# Changing a minibinder against a cellobiose-specific IIA protein

The target, phosphotransferase system cellobiose-specific component IIA from Halobacteroidaceae: MSQQVNLNKVAFNITLHGGNAKDLAHDALKAAKEGNNERAENLLEEAREEFNKGHEVQSQAMKQDDKEDKVYTNMLLAHAMDHLMAAKSEMVLIEELIELHQKVEG

The starting binder, 89 residues long: SLRAAFEKQARELVAEIRAEVAELIKGLISEDDSRDVIRSVARGAGDYMKSLYAVYGRLLTEQEIRDIKERAKEAALEQVEDTKRRRAQ

The predicted pose of the binder on its target:
């Protein structure tokens, strides 16, 4: 018997990784504003790793849903995937802000 | 209002999660690394609570509260192991 609990756990994990990626990207921006560009780049790399973990969880959930002939997704899962994509968009903007800051300080 | 009641419920639950996770991982990794783990899982739990509210439009059920705490603790222990692995390299 398949359980809704597995989809909720997936949604929780996707949400967690998205939040981590966003937090790390903001930490990178703060480090760059403090002049620590090496730390900023390391934190951006960690943010990318966290996004990739969330994306992998999302990808596996989508493959499993297709195999069981259920096209619809749990609304929590859909919301979690939107959250992850919003975190990616925010990371891209933060990278641009860091680059702009470096040009001004530069 | 229902939103105000949810926000209060969520803040209290996040505080409980911070405390329970801090106790769970006490002594397993450095204090600085522990703060990072606690920040991560508290943020994740808070975001997930907001998602539940956005989808269902009601306060968290007792089962949802139990599930969120369990998942936060599981995530914290997993992050502790990841942290140990990074420090061993």
């Amino acid at each position: 018997m398949s359980q809704q609990v597995n989809l909720n756990k997936v949604a929780f994990n996707i949400t967690l990784h998205g939040g981590n990626a966003k937090d790390l990207a903001h930490d990178a921006l703060k480090a760059a504003k403090e002049g620590n560009n090496e730390r900023a780049e390391n934190l951006l790399e960690e943010a990318r790793e966290e996004f990739n973990k969330g994306h992998e969880v999302q990808s596996q959930a989508m493959k499993q849903d297709d195999k069981e002939d259920k096209v619809y997704t749990n609304m929590l899962l859909a919301h979690a995937m939107d959250h992850l994509m919003a975190a990616k968009s925010e990371m891209v903007l933060i990278e641009e802000l860091i680059e702009l800051h470096q040009k001004v300080e530069g | 209002s229902l939103r105000a009641a949810f926000e209060k419920q969520a803040r209290e639950l996040v505080a409980e999660i911070r405390a329970e996770v801090a106790e769970l991982i006490k002594g397993l990794i450095s204090e600085d690394d522990s703060r990072d783990v606690i920040r991560s899982v508290a943020r994740g739990a808070g975001d997930y609570m907001k998602s539940l509210y956005a989808v269902y439009g009601r306060l968290l059920t007792e089962q949802e509260i139990r599930d969120i705490k369990e998942r936060a603790k599981e995530a914290a222990l997993e992050q502790v192991e990841d942290t140990k692995r990074r420090r061993a390299q």

The site was mostly helical. Binder helix 2 ran from the target's polar N20, D23 and D27, past A11 and F12, to M75, L76, H79 and H83, while helix 3 met the target's N8, K9 and F12. Every structure and outcome here was computed, and none was measured in an assay. Each design was made from the incumbent, the best binder so far, and compared with it.

## R39Y+R43M

R39Y+R43M likely disfavored complex formation. The binder's R39 had formed salt bridges with the target's D23 and D27, and its R43 with D23. Removing both positive charges may have cost that attraction, but the model could not place the variant reliably. The starting binder remained the incumbent.

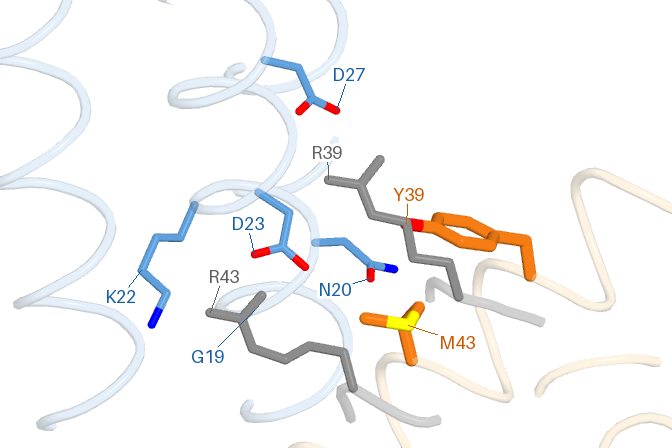
R39Y+R43M near the target's K22, D23 and D27, with old side chains gray, new ones orange and target residues blue. In every panel, a dashed line is a polar contact in that particular model; the text counts only contacts that most of the models share.

## R43E+Y56V

Engineered into the incumbent, R43E+Y56V greatly loosened predicted binding and was dropped. Glutamate would put a negative charge where arginine had paired with the target's D23, so repulsion was plausible. The binder's Y56 had made no consistent target contact, but neither change was tested alone, and the complex was too uncertain to interpret.

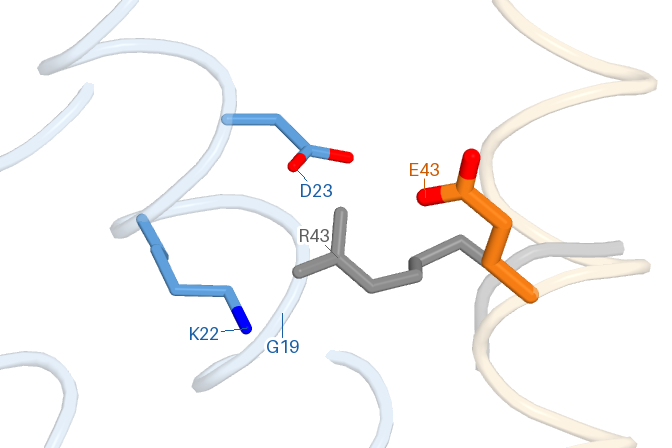
R43E beside the target's G19, K22 and D23.

## R71K+A72D

When R71K+A72D was applied, predicted binding went far down, and the incumbent stayed. The binder's R71 had rested against the target's N8, K9 and F12, and its A72 had grazed F12. Lysine lacks arginine's flat tip, and aspartate suits an aromatic neighbor poorly. Either could have hurt, and no trustworthy structure emerged to separate them.

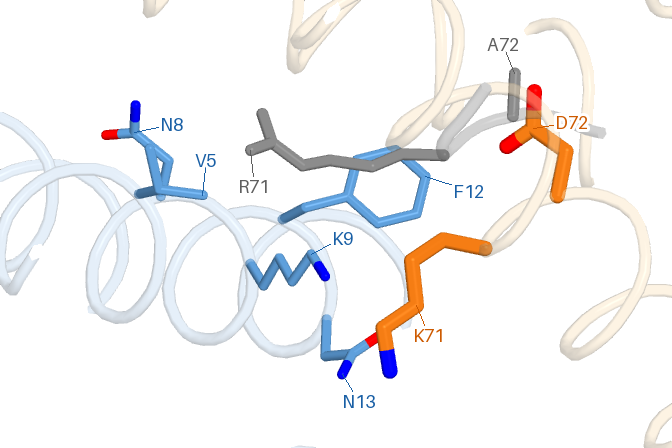
R71K+A72D near the target's N8, K9 and F12.

## R71W

My read on R71W was a large gain in predicted affinity, and it became the incumbent. Tryptophan met the same target residues as arginine: N8, K9 and F12. Its broad, neutral ring probably covered them better while removing a positive charge beside K9. The gain came although the binder's R39 lost its salt bridge to the target's D23.

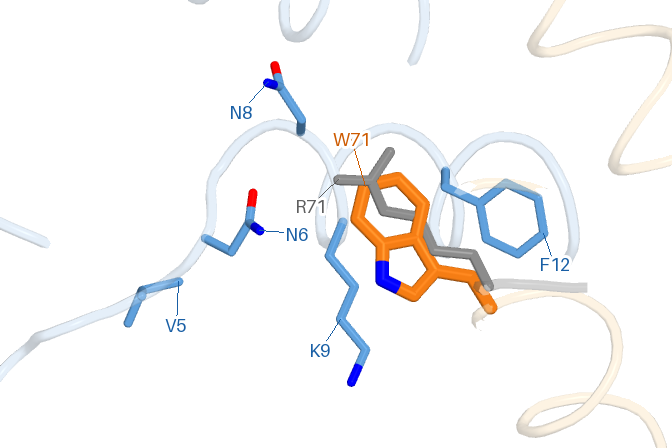
R71W against the target's N8, K9 and F12.

## Y48L

Y48L likely left complex formation unaffected and was not kept. Leucine gave up tyrosine's hydrogen bond to the backbone of the target's N8, retained packing on A11 and F12, and reached L76. Nonpolar coverage seemed enough here.

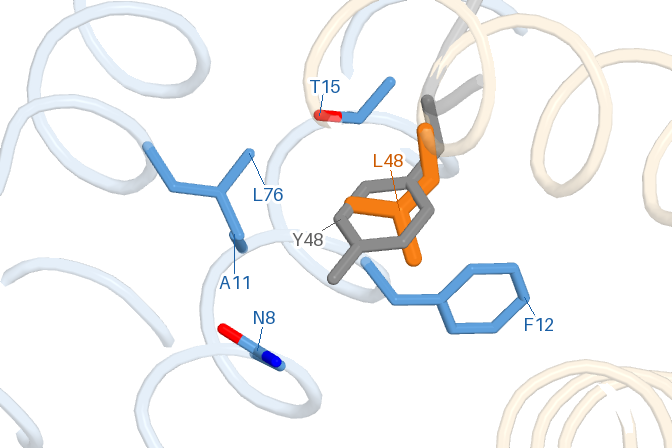
Y48L among the target's N8, A11, F12 and L76.

## A54L

Built into the incumbent, A54L loosened modelled binding and was discarded. Alanine and leucine both only brushed the target's H79, so the extra bulk bought nothing. The contacts did not explain the loss.

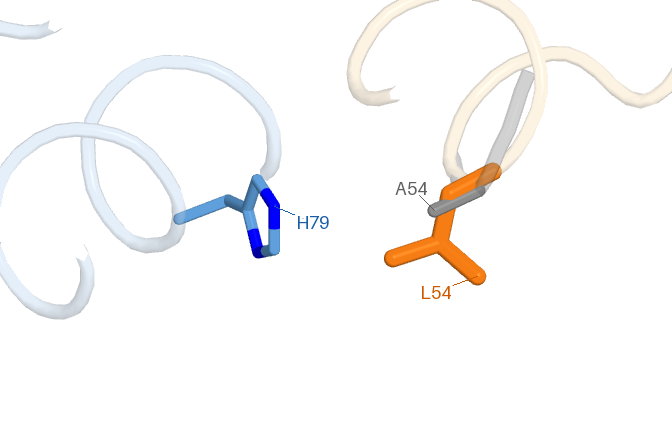
A54L beside the target's H79.

## A45V+Q79Y

With A45V+Q79Y, predicted binding went up, giving a new incumbent. Valine packed against the target's F12, which alanine had hardly reached. Glutamine had only skimmed the target's L16 and N20, whereas tyrosine lay on L16 and E50 and hydrogen-bonded to N20 and E50. A ring tipped with a hydroxyl suits such a mixed surface, though this design could not divide the credit.

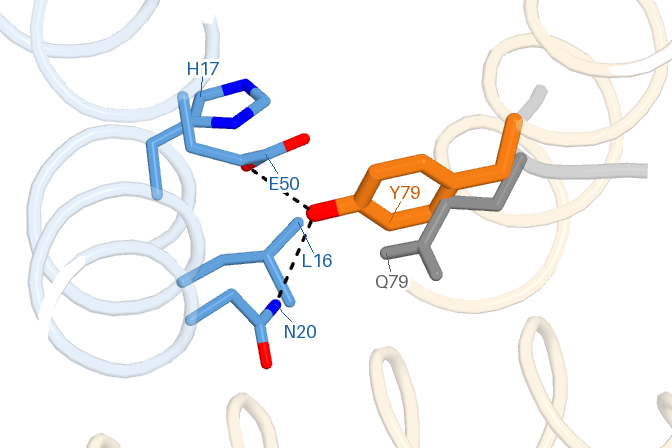
Q79Y among the target's L16, H17, N20 and E50.

## R43H+L52F

I read R43H+L52F as a probable gain in affinity, and both changes were carried forward. Histidine replaced arginine's salt bridge to the target's D23 with a hydrogen bond. Phenylalanine touched the target's L76 less than leucine had, while the binder's Y56 settled against it. These exchanges offered no clear reason for the improvement.

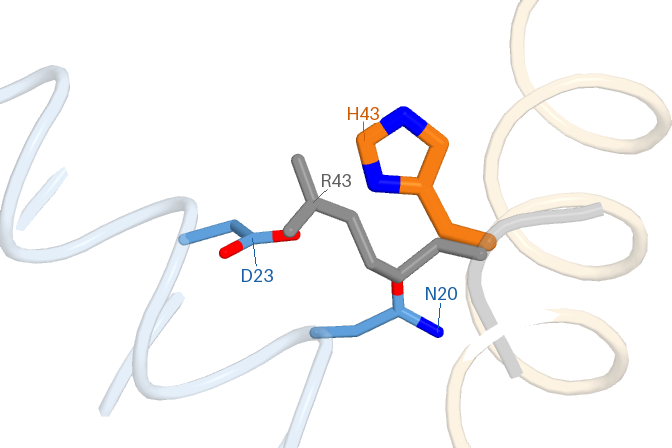
R43H near the target's N20 and D23.

## F52L+Y79M

F52L+Y79M likely disfavored complex formation, so the incumbent stood. Leucine restored packing on the target's L76. Methionine kept the target's L16 but lost tyrosine's contacts with E50, and the binder's acidic D82 now sat close to that glutamate. Losing the polar partner for E50 may have mattered, although position 52 changed too.

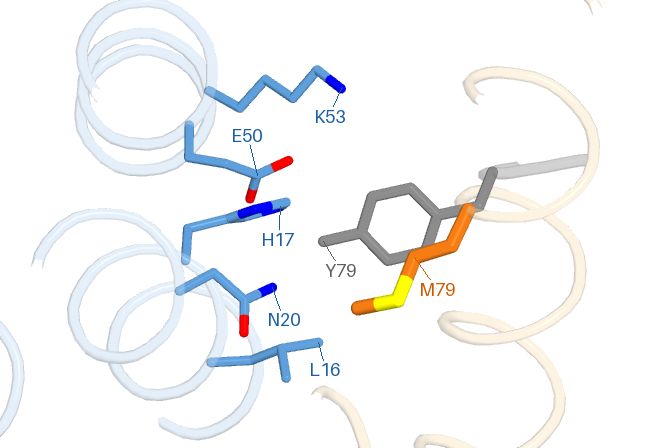
Y79M near the target's L16, N20 and E50.

## H43R+Y79Q

Introduced together, H43R+Y79Q preserved predicted binding and were not adopted. Arginine regained its salt bridge to the target's D23 and hydrogen-bonded to N20, while glutamine lost tyrosine's hold on L16 and E50. A gain at one position may have hidden a loss at the other.

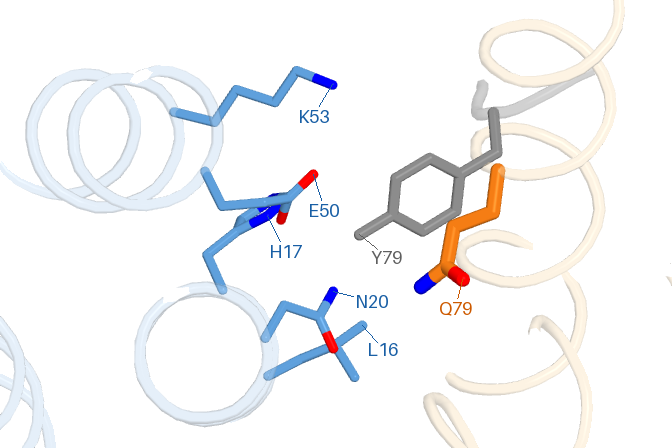
Y79Q beside the target's L16, N20 and E50.

## D47W

Once D47W was applied, computed binding went up, and this design became the incumbent. Aspartate had made only glancing contact with the target's T15, G19 and H83. Tryptophan packed on G19, K22, D23 and H83 and hydrogen-bonded to D23 and the G19 backbone. Because glycine has no side chain, it probably left room for a large ring to lie against the helix.

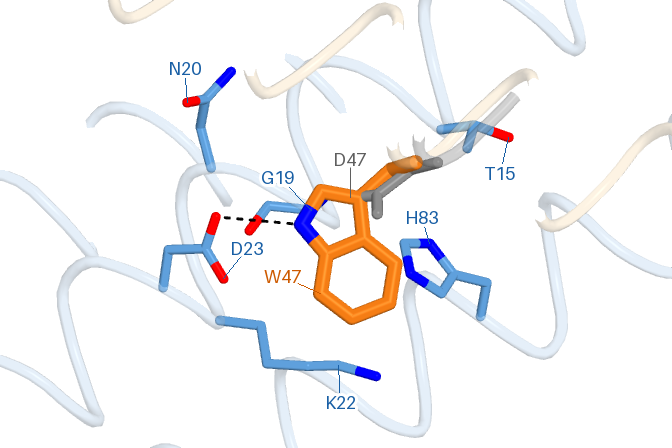
D47W among the target's G19, K22, D23 and H83.

## Y79Q

My read on Y79Q alone was a probable loss in affinity, and tyrosine stayed. In this incumbent it packed on the target's L16, H17 and E50 and hydrogen-bonded to the latter two. Glutamine managed only a faint touch on L16. With no accompanying change, this supported a role for tyrosine's longer reach.

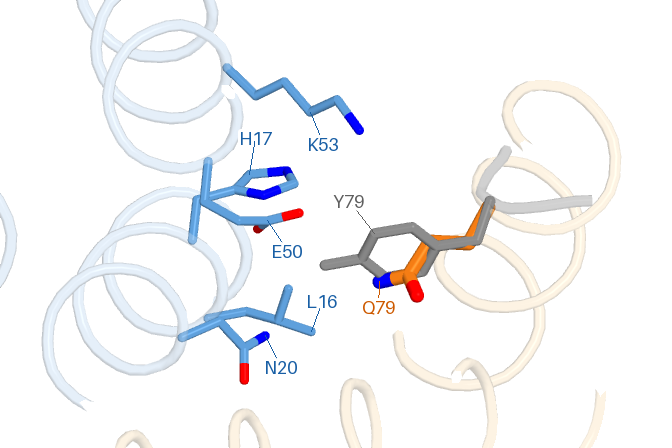
Y79Q near the target's L16, H17 and E50.

## D67S

D67S likely made no real difference to complex formation and was left out. Aspartate had just grazed the target's V5, and serine made no lasting contact, as expected of a peripheral position.

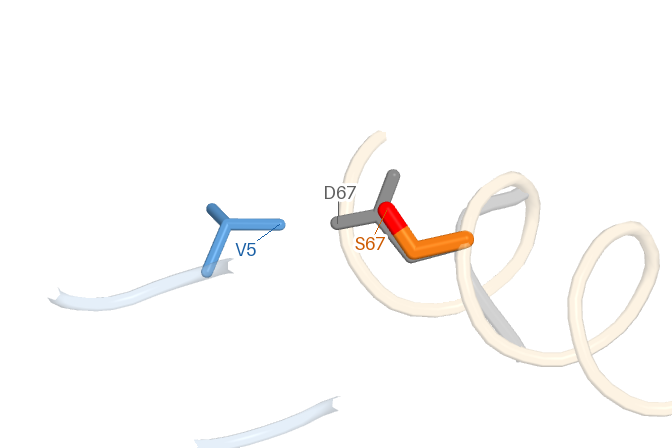
D67S beside the target's V5.

## W71F

Engineered into the incumbent, W71F preserved modelled binding without displacing it. Phenylalanine kept the packing on the target's N8, K9 and F12 and added V5. The patch seemed to favor a neutral aromatic face without requiring tryptophan specifically.

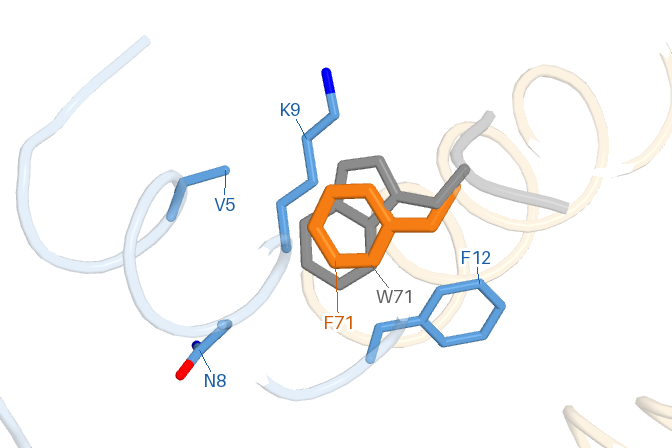
W71F against the target's V5, N8, K9 and F12.

## G44I+S51W

With G44I+S51W, predicted binding fell sharply, and both were discarded. Isoleucine packed on the target's F12 and L16, where glycine had only skimmed L16 and N20. Tryptophan traded serine's hydrogen bond to the target's H79 for packing. The binder shifted, and its W47 lost both the hydrogen bond to the target's G19 and the packing on K22. One or both larger side chains probably pushed the helix out of place.

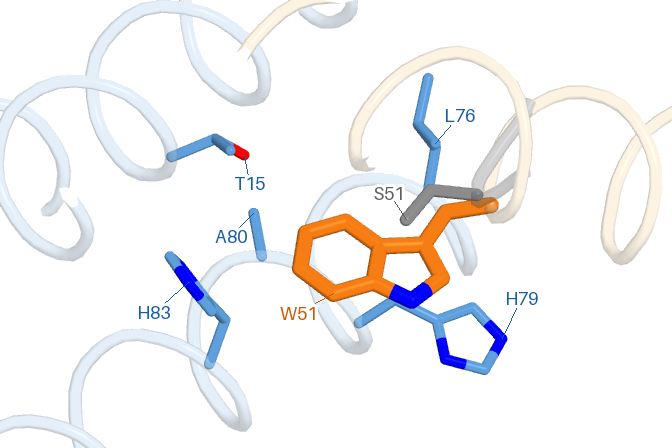
S51W near the target's L76, H79 and H83, with the old binder laid onto the new pose.

## F52I

I read F52I as probably no real difference in affinity, and phenylalanine was retained. Isoleucine packed on the target's L76, which phenylalanine had merely brushed. Closer contact evidently did not guarantee a better prediction.

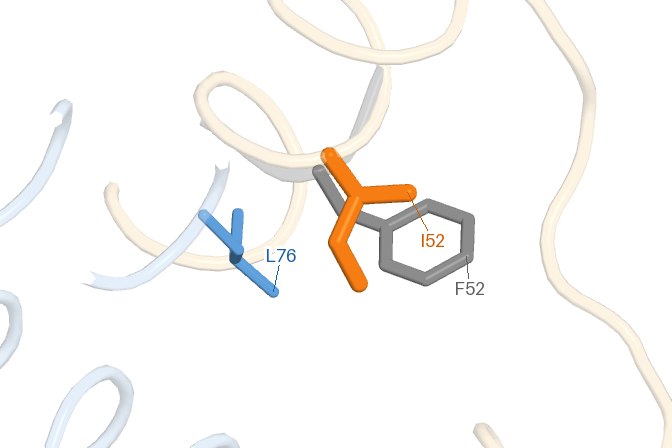
F52I beside the target's L76.

## Y79R

Y79R likely left complex formation about the same, so the incumbent stayed. Arginine exchanged tyrosine's packing and hydrogen bonds for a salt bridge to the target's E50. Both residues engaged that glutamate, unlike glutamine or methionine, suggesting that reaching it with a complementary group mattered.

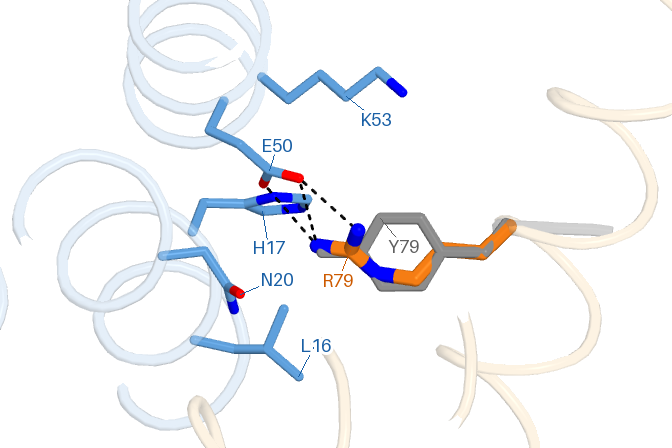
Y79R near the target's L16, H17 and E50.

## V55Y

Placed in the incumbent, V55Y loosened predicted binding and was dropped. Valine had nestled against the target's M75, L76 and H79, but tyrosine kept only M75. The long ring probably could not fit where the compact, branched side chain had sat.

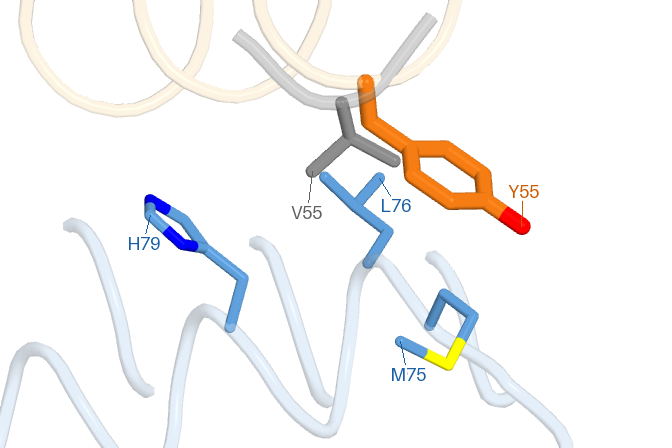
V55Y beside the target's M75, L76 and H79.

## What this target wants from a binder

The best design carried R43H+A45V+D47W+L52F+R71W+Q79Y. Its interface was confidently modelled, and its predicted binding was far better than the starting binder's.

Its sequence: SLRAAFEKQARELVAEIRAEVAELIKGLISEDDSRDVIRSVAHGVGWYMKSFYAVYGRLLTEQEIRDIKEWAKEAALEYVEDTKRRRAQ

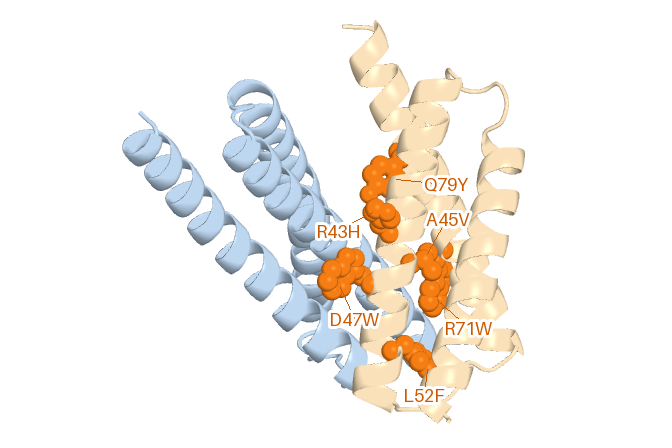
The final complex, with the target pale blue, the binder pale orange and side chains that differ from the start as orange spheres.

The predictions favored a neutral aromatic at binder position 71, over the target's N8, K9 and F12, and tryptophan at 47, against G19, K22, D23 and H83. At binder position 79 they favored a long side chain able to bond with the target's E50, either tyrosine or arginine. Between these anchors, the binder's V45 and Y48 covered the target's F12, with leucine also tolerated at 48, and compact V55 fitted against M75, L76 and H79. In the final model, the binder's E74 and D82 also formed salt bridges with the target's K9 and K53, though neither was tested. Binder positions 52 and 67 tolerated the single changes tried.

The predictions disfavored extra bulk at binder positions 54 and 55, and at 44 and 51 together. They also argued, through paired changes only, against removing both arginines facing the target's D23 or introducing acids at binder positions 43 and 72. Large side chains appeared to help where the target offered open surface, and to hurt where small ones already fitted.